# Mutating a minibinder against a Tdi1 domain protein

The target is the T6SS immunity protein Tdi1 C-terminal domain-containing protein from Methylobacterium.

Target sequence: MLSKVGVSSWLDGIFRTCDPELIWPSLDDALDGKNLLQPSDCVPYLISAFGVVYAWNAVIGAIKFDFQRGRITCFEDPNVENHVNNEGSFLAPFIAEKDTYDEYGLYDAAVKKFGPLSENQIFSFAPIFALGGQPEHSNLIVTDVRAHLALLAQPQEFDILHFDSERYPGGFERIE

Starting binder sequence: MSKEKRKEALKEVLELIIKLAKKLPKFLPPEDAKRYAEQFGDIFEKLLDLLGDEDAESFRKRFRKAAKKIR

Here is the predicted structure of the unmutated complex.
Amino acid sequence: MLSKVGVSSWLDGIFRTCDPELIWPSLDDALDGKNLLQPSDCVPYLISAFGVVYAWNAVIGAIKFDFQRGRITCFEDPNVENHVNNEGSFLAPFIAEKDTYDEYGLYDAAVKKFGPLSENQIFSFAPIFALGGQPEHSNLIVTDVRAHLALLAQPQEFDILHFDSERYPGGFERIE
Amino acid sequence: MSKEKRKEALKEVLELIIKLAKKLPKFLPPEDAKRYAEQFGDIFEKLLDLLGDEDAESFRKRFRKAAKKIR
Repeated sequence: MLSKVGVSSWLDGIFRTCDPELIWPSLDDALDGKNLLQPSDCVPYLISAFGVVYAWNAVIGAIKFDFQRGRITCFEDPNVENHVNNEGSFLAPFIAEKDTYDEYGLYDAAVKKFGPLSENQIFSFAPIFALGGQPEHSNLIVTDVRAHLALLAQPQEFDILHFDSERYPGGFERIE
Repeated sequence: MSKEKRKEALKEVLELIIKLAKKLPKFLPPEDAKRYAEQFGDIFEKLLDLLGDEDAESFRKRFRKAAKKIR
């Protein structure tokens, strides 16, 4: 049975489907000045409770935008000519466990403190990490996703990383 | 404005979701396939709303057909 238009969530609410129109301006900000990826080629489809966005690129597959840290992670190297057909990467966020995406360990505490998120909200921290903030319980806030992703993106220059745990000793290599 | 490029990207994701929905029963237990098809449907409808053209109904019919096999 198909869902009606709206927000679906899973993993106790830590992931949700997103409204691409709300998210695209922040992808524009994150990719401003970058050559390897164009925001018009990236379709956002999921957002985590802490504002991590997954978008789809037809050439390289799923792309993770970590606005808190100013990091964009590719799971295929956009610099190579021969692209694997990695349609399965679209599914990766659906099959992972909750702890994989609760990277601060604060999701349950945030829900206890503020209640479940409304459709256009995320949890975050004040001050933001770019201004010296830390991911601590006392710094938790609930905020509007559109305004807050813009606040996170504008003071940062994002790094584009390639993740490959077999190729890179630390799992990641900055590629732009 | 890159509206034309975004329409192309939207259609490519819609095609991907249809393709994956056809494959779900082959690779997943029925309960998991049903859950993912519902989640795909929500994403699909949001993308269709942004597309907003005559092709949207054709995409919707194709997805419903693909998802029907999961029931």

Every structure and every change in binding described here is a computed prediction, not a measurement.

1. What happens when the binder has methionine in place of Lys5 and arginine in place of Phe63? The design ranks about level with its parent, the starting binder, and neither mutation is kept. On the binder's first helix, Met5 rests against the target's Ser40, which the lysine only grazes, but the closer contact brings no evident gain. Position 63, on the third helix, has no lasting contact with the target as either residue.

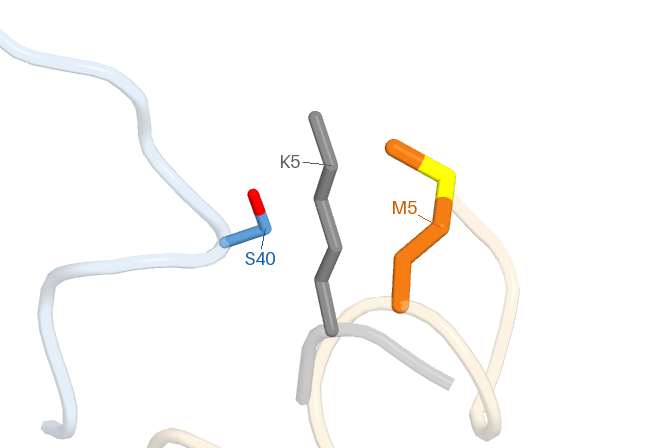
Methionine in place of Lys5 beside the target's Ser40, with the old side chain gray, the new one orange and the target blue. Here and below, any dashes link polar atoms that lie close in one sampled model; the text counts only contacts that most of the models share.

2. What about tyrosine in place of Leu16, on the first helix? This design ranks far lower, so the parent stays. Leu16 lies against the target's Trp56, Glu87 and Phe90, and with tyrosine the binder cannot be placed reliably. Perhaps the larger ring is hard to accommodate among this parent's other side chains, though there are no new contacts to confirm it.

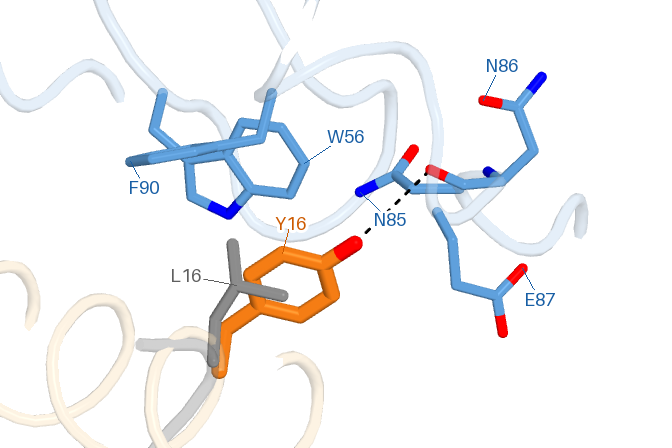
Tyrosine in place of Leu16, with the target's Trp56, Glu87 and Phe90.

3. How does serine in place of Ile43 fare? It falls far below the parent and is dropped. From the second helix, Ile43 meets the target's Thr17, Tyr45 and Phe94, whereas the serine design has no dependable bound arrangement. A small polar side chain probably cannot cover this largely aromatic surface as isoleucine does.

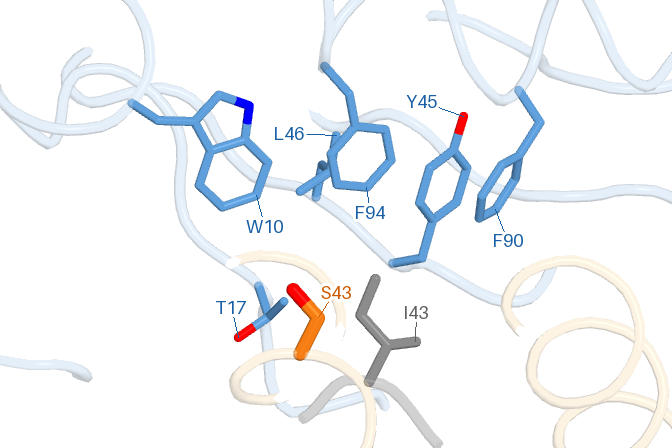
Serine in place of Ile43, with target residues including Thr17, Tyr45 and Phe94.

4. Suppose the binder takes asparagine in place of Lys5 and methionine in place of Leu16: where does it rank? Lower than the parent, which is retained. Asn5 only brushes the target's Ser40, as lysine does, and Met16 keeps leucine's target partners, Trp56, Glu87 and Phe90. The contacts do not explain the drop, and neither mutation can be blamed alone.

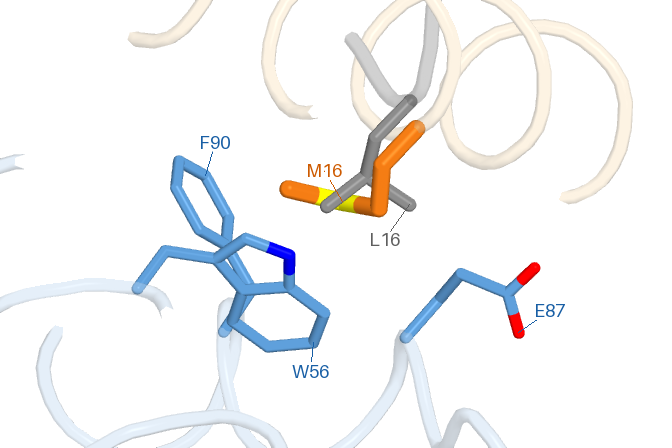
Methionine in place of Leu16, with the target's Trp56, Glu87 and Phe90.

5. And with threonine in place of Lys5 and glutamate in place of Leu16? The design ranks much lower, and both mutations are discarded. No trustworthy complex emerges to compare with the parent's. One plausible cause is that Glu16 brings a negative charge to the target's Trp56 and Phe90, beside the like-charged Glu87, although Thr5 may contribute.

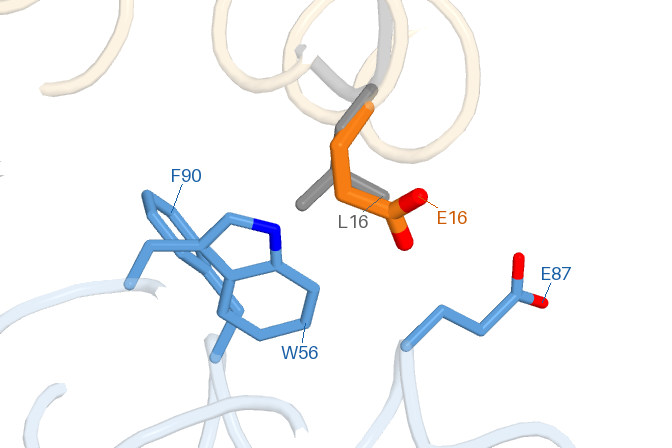
Glutamate in place of Leu16, with the target's Trp56, Glu87 and Phe90.

6. What does phenylalanine in place of Val13 do? It ranks higher, and this design becomes the parent. Valine, on the first helix, touches the target's Val43 and Trp56. Phenylalanine keeps both and also reaches Tyr45 and Phe90, suggesting that it fills hydrophobic space left open by the smaller residue. Elsewhere, the binder's Ile43 gains the target's Leu46 and Phe90, while the binder's Asp42 and Lys46 lose their hydrogen bonds to the target's Thr17.

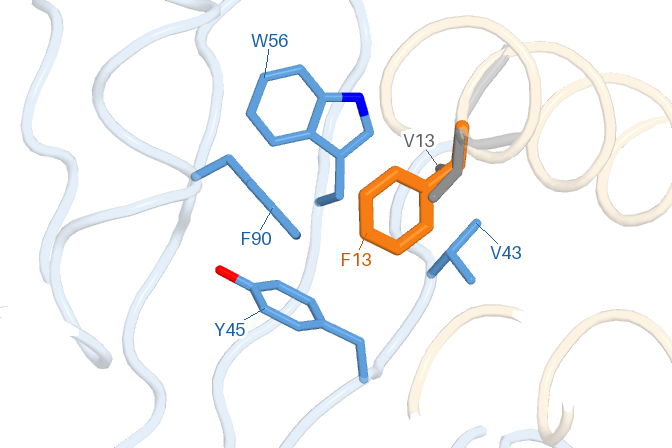
Phenylalanine in place of Val13, with the target's Val43, Tyr45, Trp56 and Phe90.

7. What follows from leucine in place of Arg6? The design ranks far lower than its parent and is set aside. Arg6, early in the first helix, lies against the target's Trp24 and Ser40 and forms a salt bridge with Asp28. With leucine, the binder's placement becomes uncertain. Leucine offers nonpolar surface but lacks arginine's reach and charge, so losing the salt bridge is a likely cause.

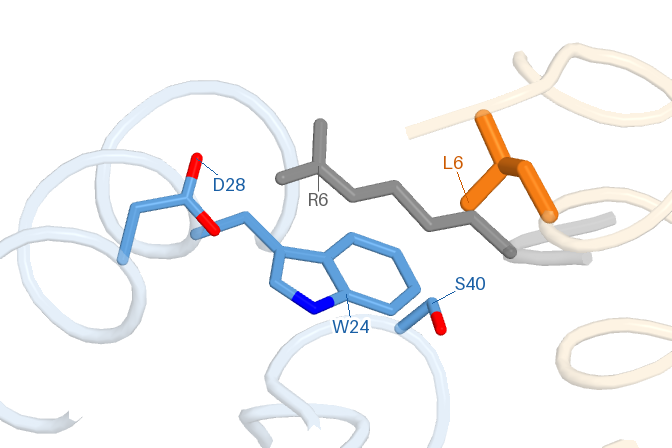
Leucine in place of Arg6, with the target's Trp24, Asp28 and Ser40.

8. Does the ranking move with tyrosine in place of Lys5 and leucine in place of Phe40? Hardly, and the parent stands. Tyr5 rests on the target's Ser40, as lysine now does. On the second helix, Leu40 keeps the target's Phe90 and Phe94 but gives up Leu91, which the binder's Leu20 picks up. That exchange may help offset the smaller side chain.

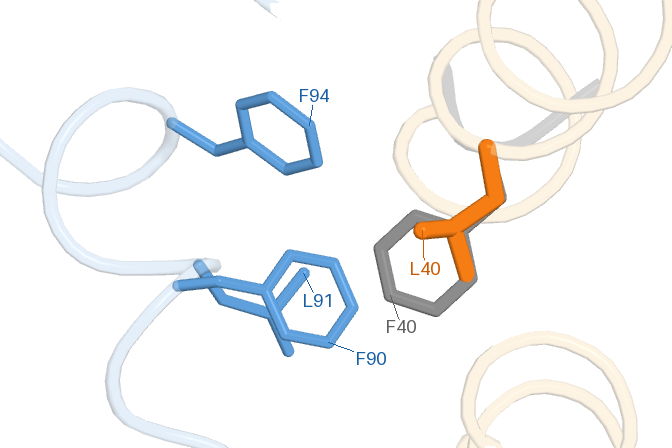
Leucine in place of Phe40, with the target's Phe90, Leu91 and Phe94.

9. Where does lysine in place of Gln39 leave the design? At about the parent's rank, so glutamine remains. Both side chains extend from the second helix to the target's Trp10 and Phe94. Their methylene groups may serve similarly against these rings, and the added charge finds no salt bridge.

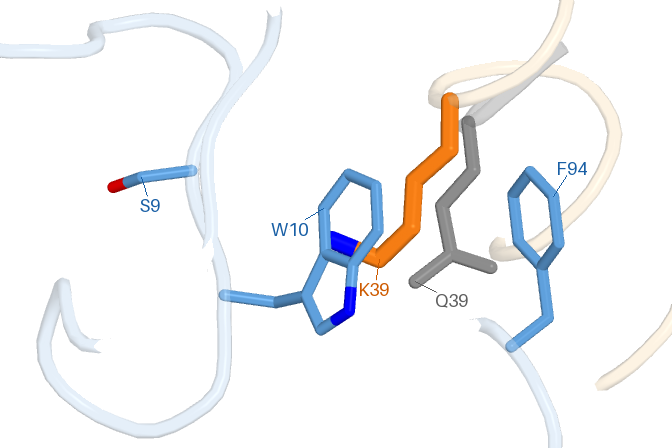
Lysine in place of Gln39, with the target's Ser9, Trp10 and Phe94.

10. What comes of arginine in place of Lys5 together with tyrosine in place of Leu16? The pair ranks higher, and both are carried forward. Arg5 keeps the contact with the target's Ser40 and adds a salt bridge to Asp41. Tyr16 lies against the target's Trp56 and Phe90 but loses leucine's contact with Glu87. The binder's Lys19 also loses its salt bridge to that glutamate, while the binder's Leu20 gains the target's Glu87 and Leu91. Tyrosine alone ranks far lower in design 2, so its effect seems to depend on Phe13, Arg5 or both. The gain cannot be assigned to either new mutation separately.

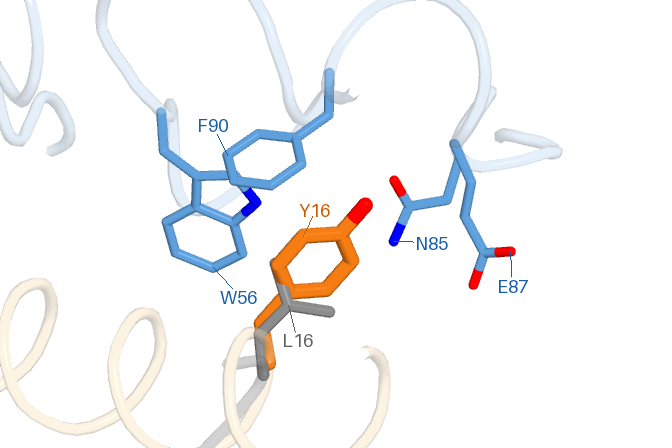
Tyrosine in place of Leu16, with the target's Trp56, Asn85, Glu87 and Phe90.

11. How does the binder respond to proline in place of Asp49? Its rank is essentially unchanged, and the mutation is not adopted. Neither residue makes a persistent contact with the target. Proline often disturbs helices, but any such cost at this point in the second helix does not show in the ranking.

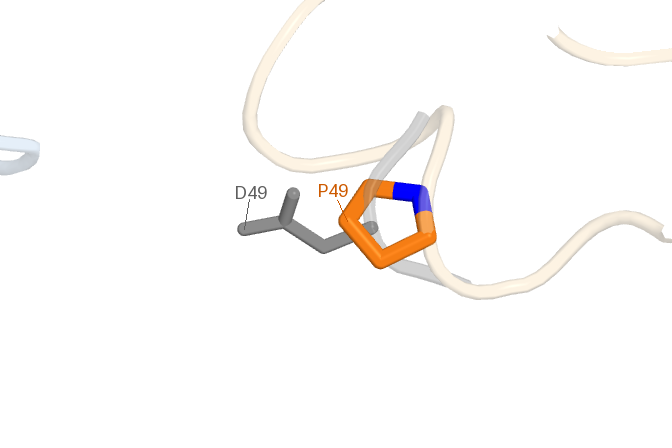
Proline in place of Asp49, with no target residue near enough to be drawn.

12. What of tyrosine in place of Glu12 and methionine in place of Phe13? The design ranks alongside the parent, which keeps its place. Tyr12 retains glutamate's contact with the target's Trp56 and adds Ala58. Met13 reaches the same target residues as phenylalanine: Val43, Tyr45, Trp56 and Phe90. Hydrophobic reach may therefore matter more here than a ring, although the two mutations could be offsetting each other.

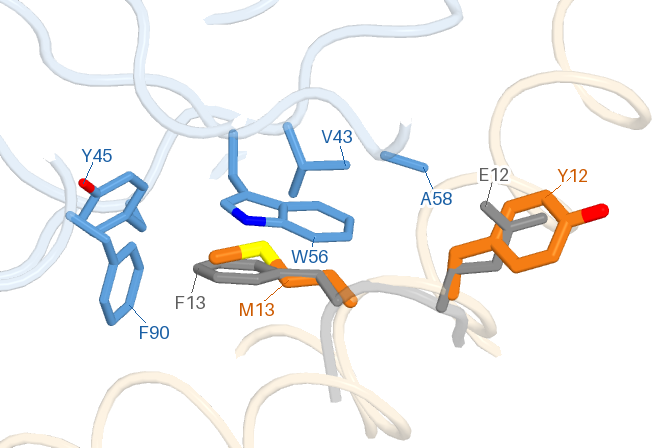
Methionine in place of Phe13 and tyrosine in place of Glu12, with the target's Val43, Tyr45, Trp56, Ala58 and Phe90.

13. How do alanine in place of Asp42 and valine in place of Leu50, both on the second helix, compare with the parent? Together they rank higher and make the new parent. Asp42 only skims the target's Thr17, and Ala42 has similarly faint contacts with the target's Val7, Ser8 and Thr17. Val50 sits where leucine does, against the target's Pro20, Glu21 and Trp24. These contacts offer no clear explanation. Alanine's preference for helices or the removal of a charge might help, but neither mutation is tested alone.

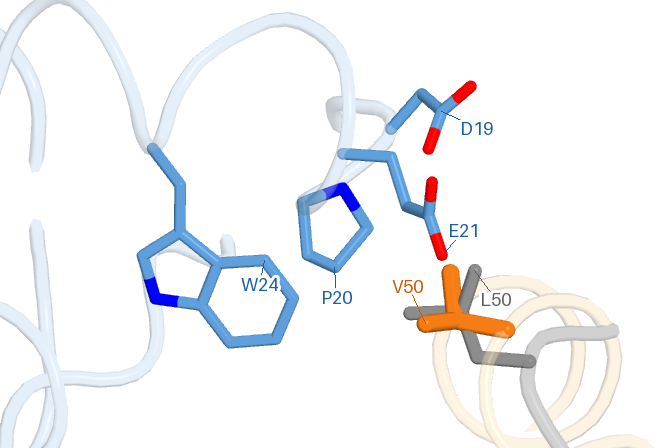
Valine in place of Leu50, with the target's Asp19, Pro20, Glu21 and Trp24.

14. What is the effect of valine in place of Tyr36? The design ranks higher, and valine is kept. Tyrosine, on the second helix, touches the target's Phe94 and Ile95, while valine touches only Phe94. However, the binder's Phe27, Ala42 and Ile43 now settle against the target's Leu91, Ser8 and Thr17, respectively. The smaller side chain may let the surrounding surface sit closer.

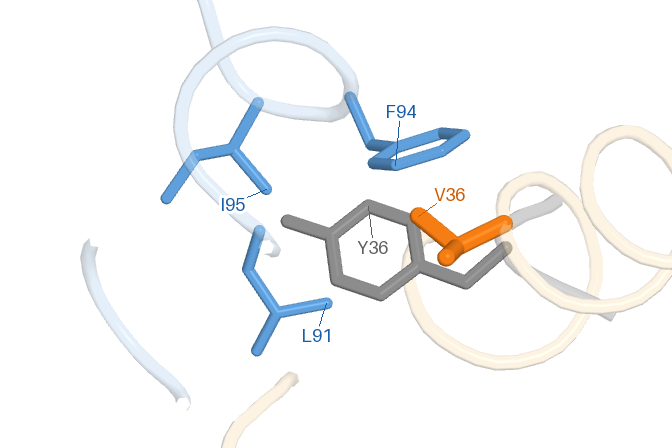
Valine in place of Tyr36, with the target's Leu91, Phe94 and Ile95.

15. How does lysine in place of Gln39 fare in this parent? It again ranks about the same and is left behind. Lysine keeps glutamine's contacts with the target's Val7, Trp10 and Phe94 and adds a hydrogen bond to the backbone of Phe94. The binder's Arg35 loses its own bond to that backbone, so one donor may simply replace another.

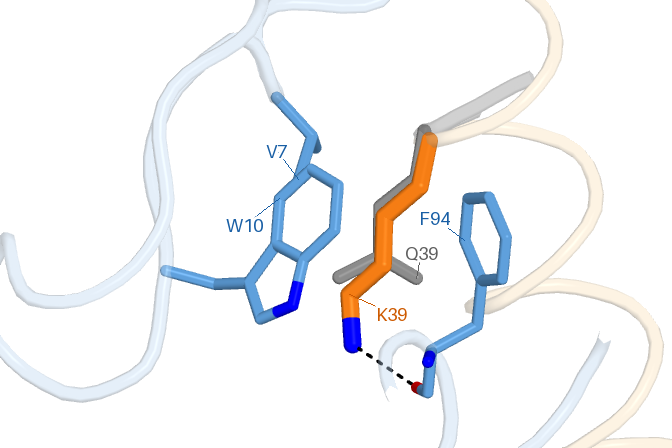
Lysine in place of Gln39, with the target's Val7, Trp10 and Phe94.

16. What happens with isoleucine in place of Lys46? The ranking barely shifts, and lysine stays. From the second helix, Lys46 forms hydrogen bonds with the side chain and backbone of the target's Thr17 and lies against Thr17 and Cys18. Isoleucine cannot make those bonds, but it touches the target's Thr17 and Pro20, so nonpolar contact may make up for them.

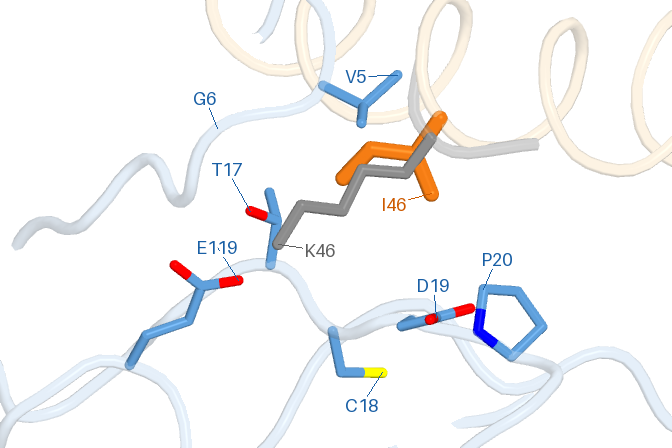
Isoleucine in place of Lys46, with target residues including Thr17, Cys18 and Pro20.

The best overall is design 14, which ranks far higher than the starting binder and has a confidently predicted interface. Its new residues are Arg5, Phe13, Tyr16, Val36, Ala42 and Val50.

Final sequence: MSKERRKEALKEFLEYIIKLAKKLPKFLPPEDAKRVAEQFGAIFEKLLDVLGDEDAESFRKRFRKAAKKIR

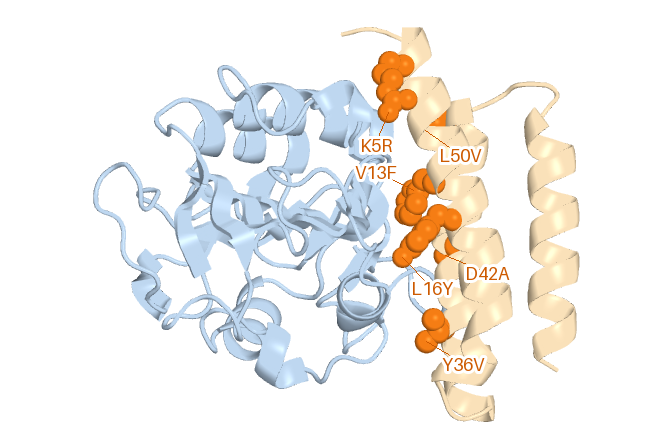
The whole final complex, with the target pale blue, the binder pale orange and the side chains that differ from the start as orange spheres.

What, then, does this target want from a binder? The predictions favor a hydrophobic face formed by two helices. On the first, position 13 suits a large nonpolar side chain that spans the target's Val43, Tyr45, Trp56 and Phe90. Position 16 covers the target's Trp56 and Phe90 with leucine, or with tyrosine when Phe13 and Arg5 accompany it. On the second helix, Ile43 and a hydrophobic residue at 40 cover the patch around the target's Phe94. Compact side chains are favored nearby: valine at 36, and alanine at 42 together with valine at 50.

Beside this face, the predictions favor arginine at 6 to pair with the target's Asp28, and the best design adds Arg5 opposite the target's Asp41. The mutations tried at binder positions 39, 46 and 49 make little difference. The largest losses in predicted binding, and so the changes to avoid, come with leucine at 6, serine at 43, glutamate at 16 alongside threonine at 5, and tyrosine at 16 in the otherwise unchanged starting binder.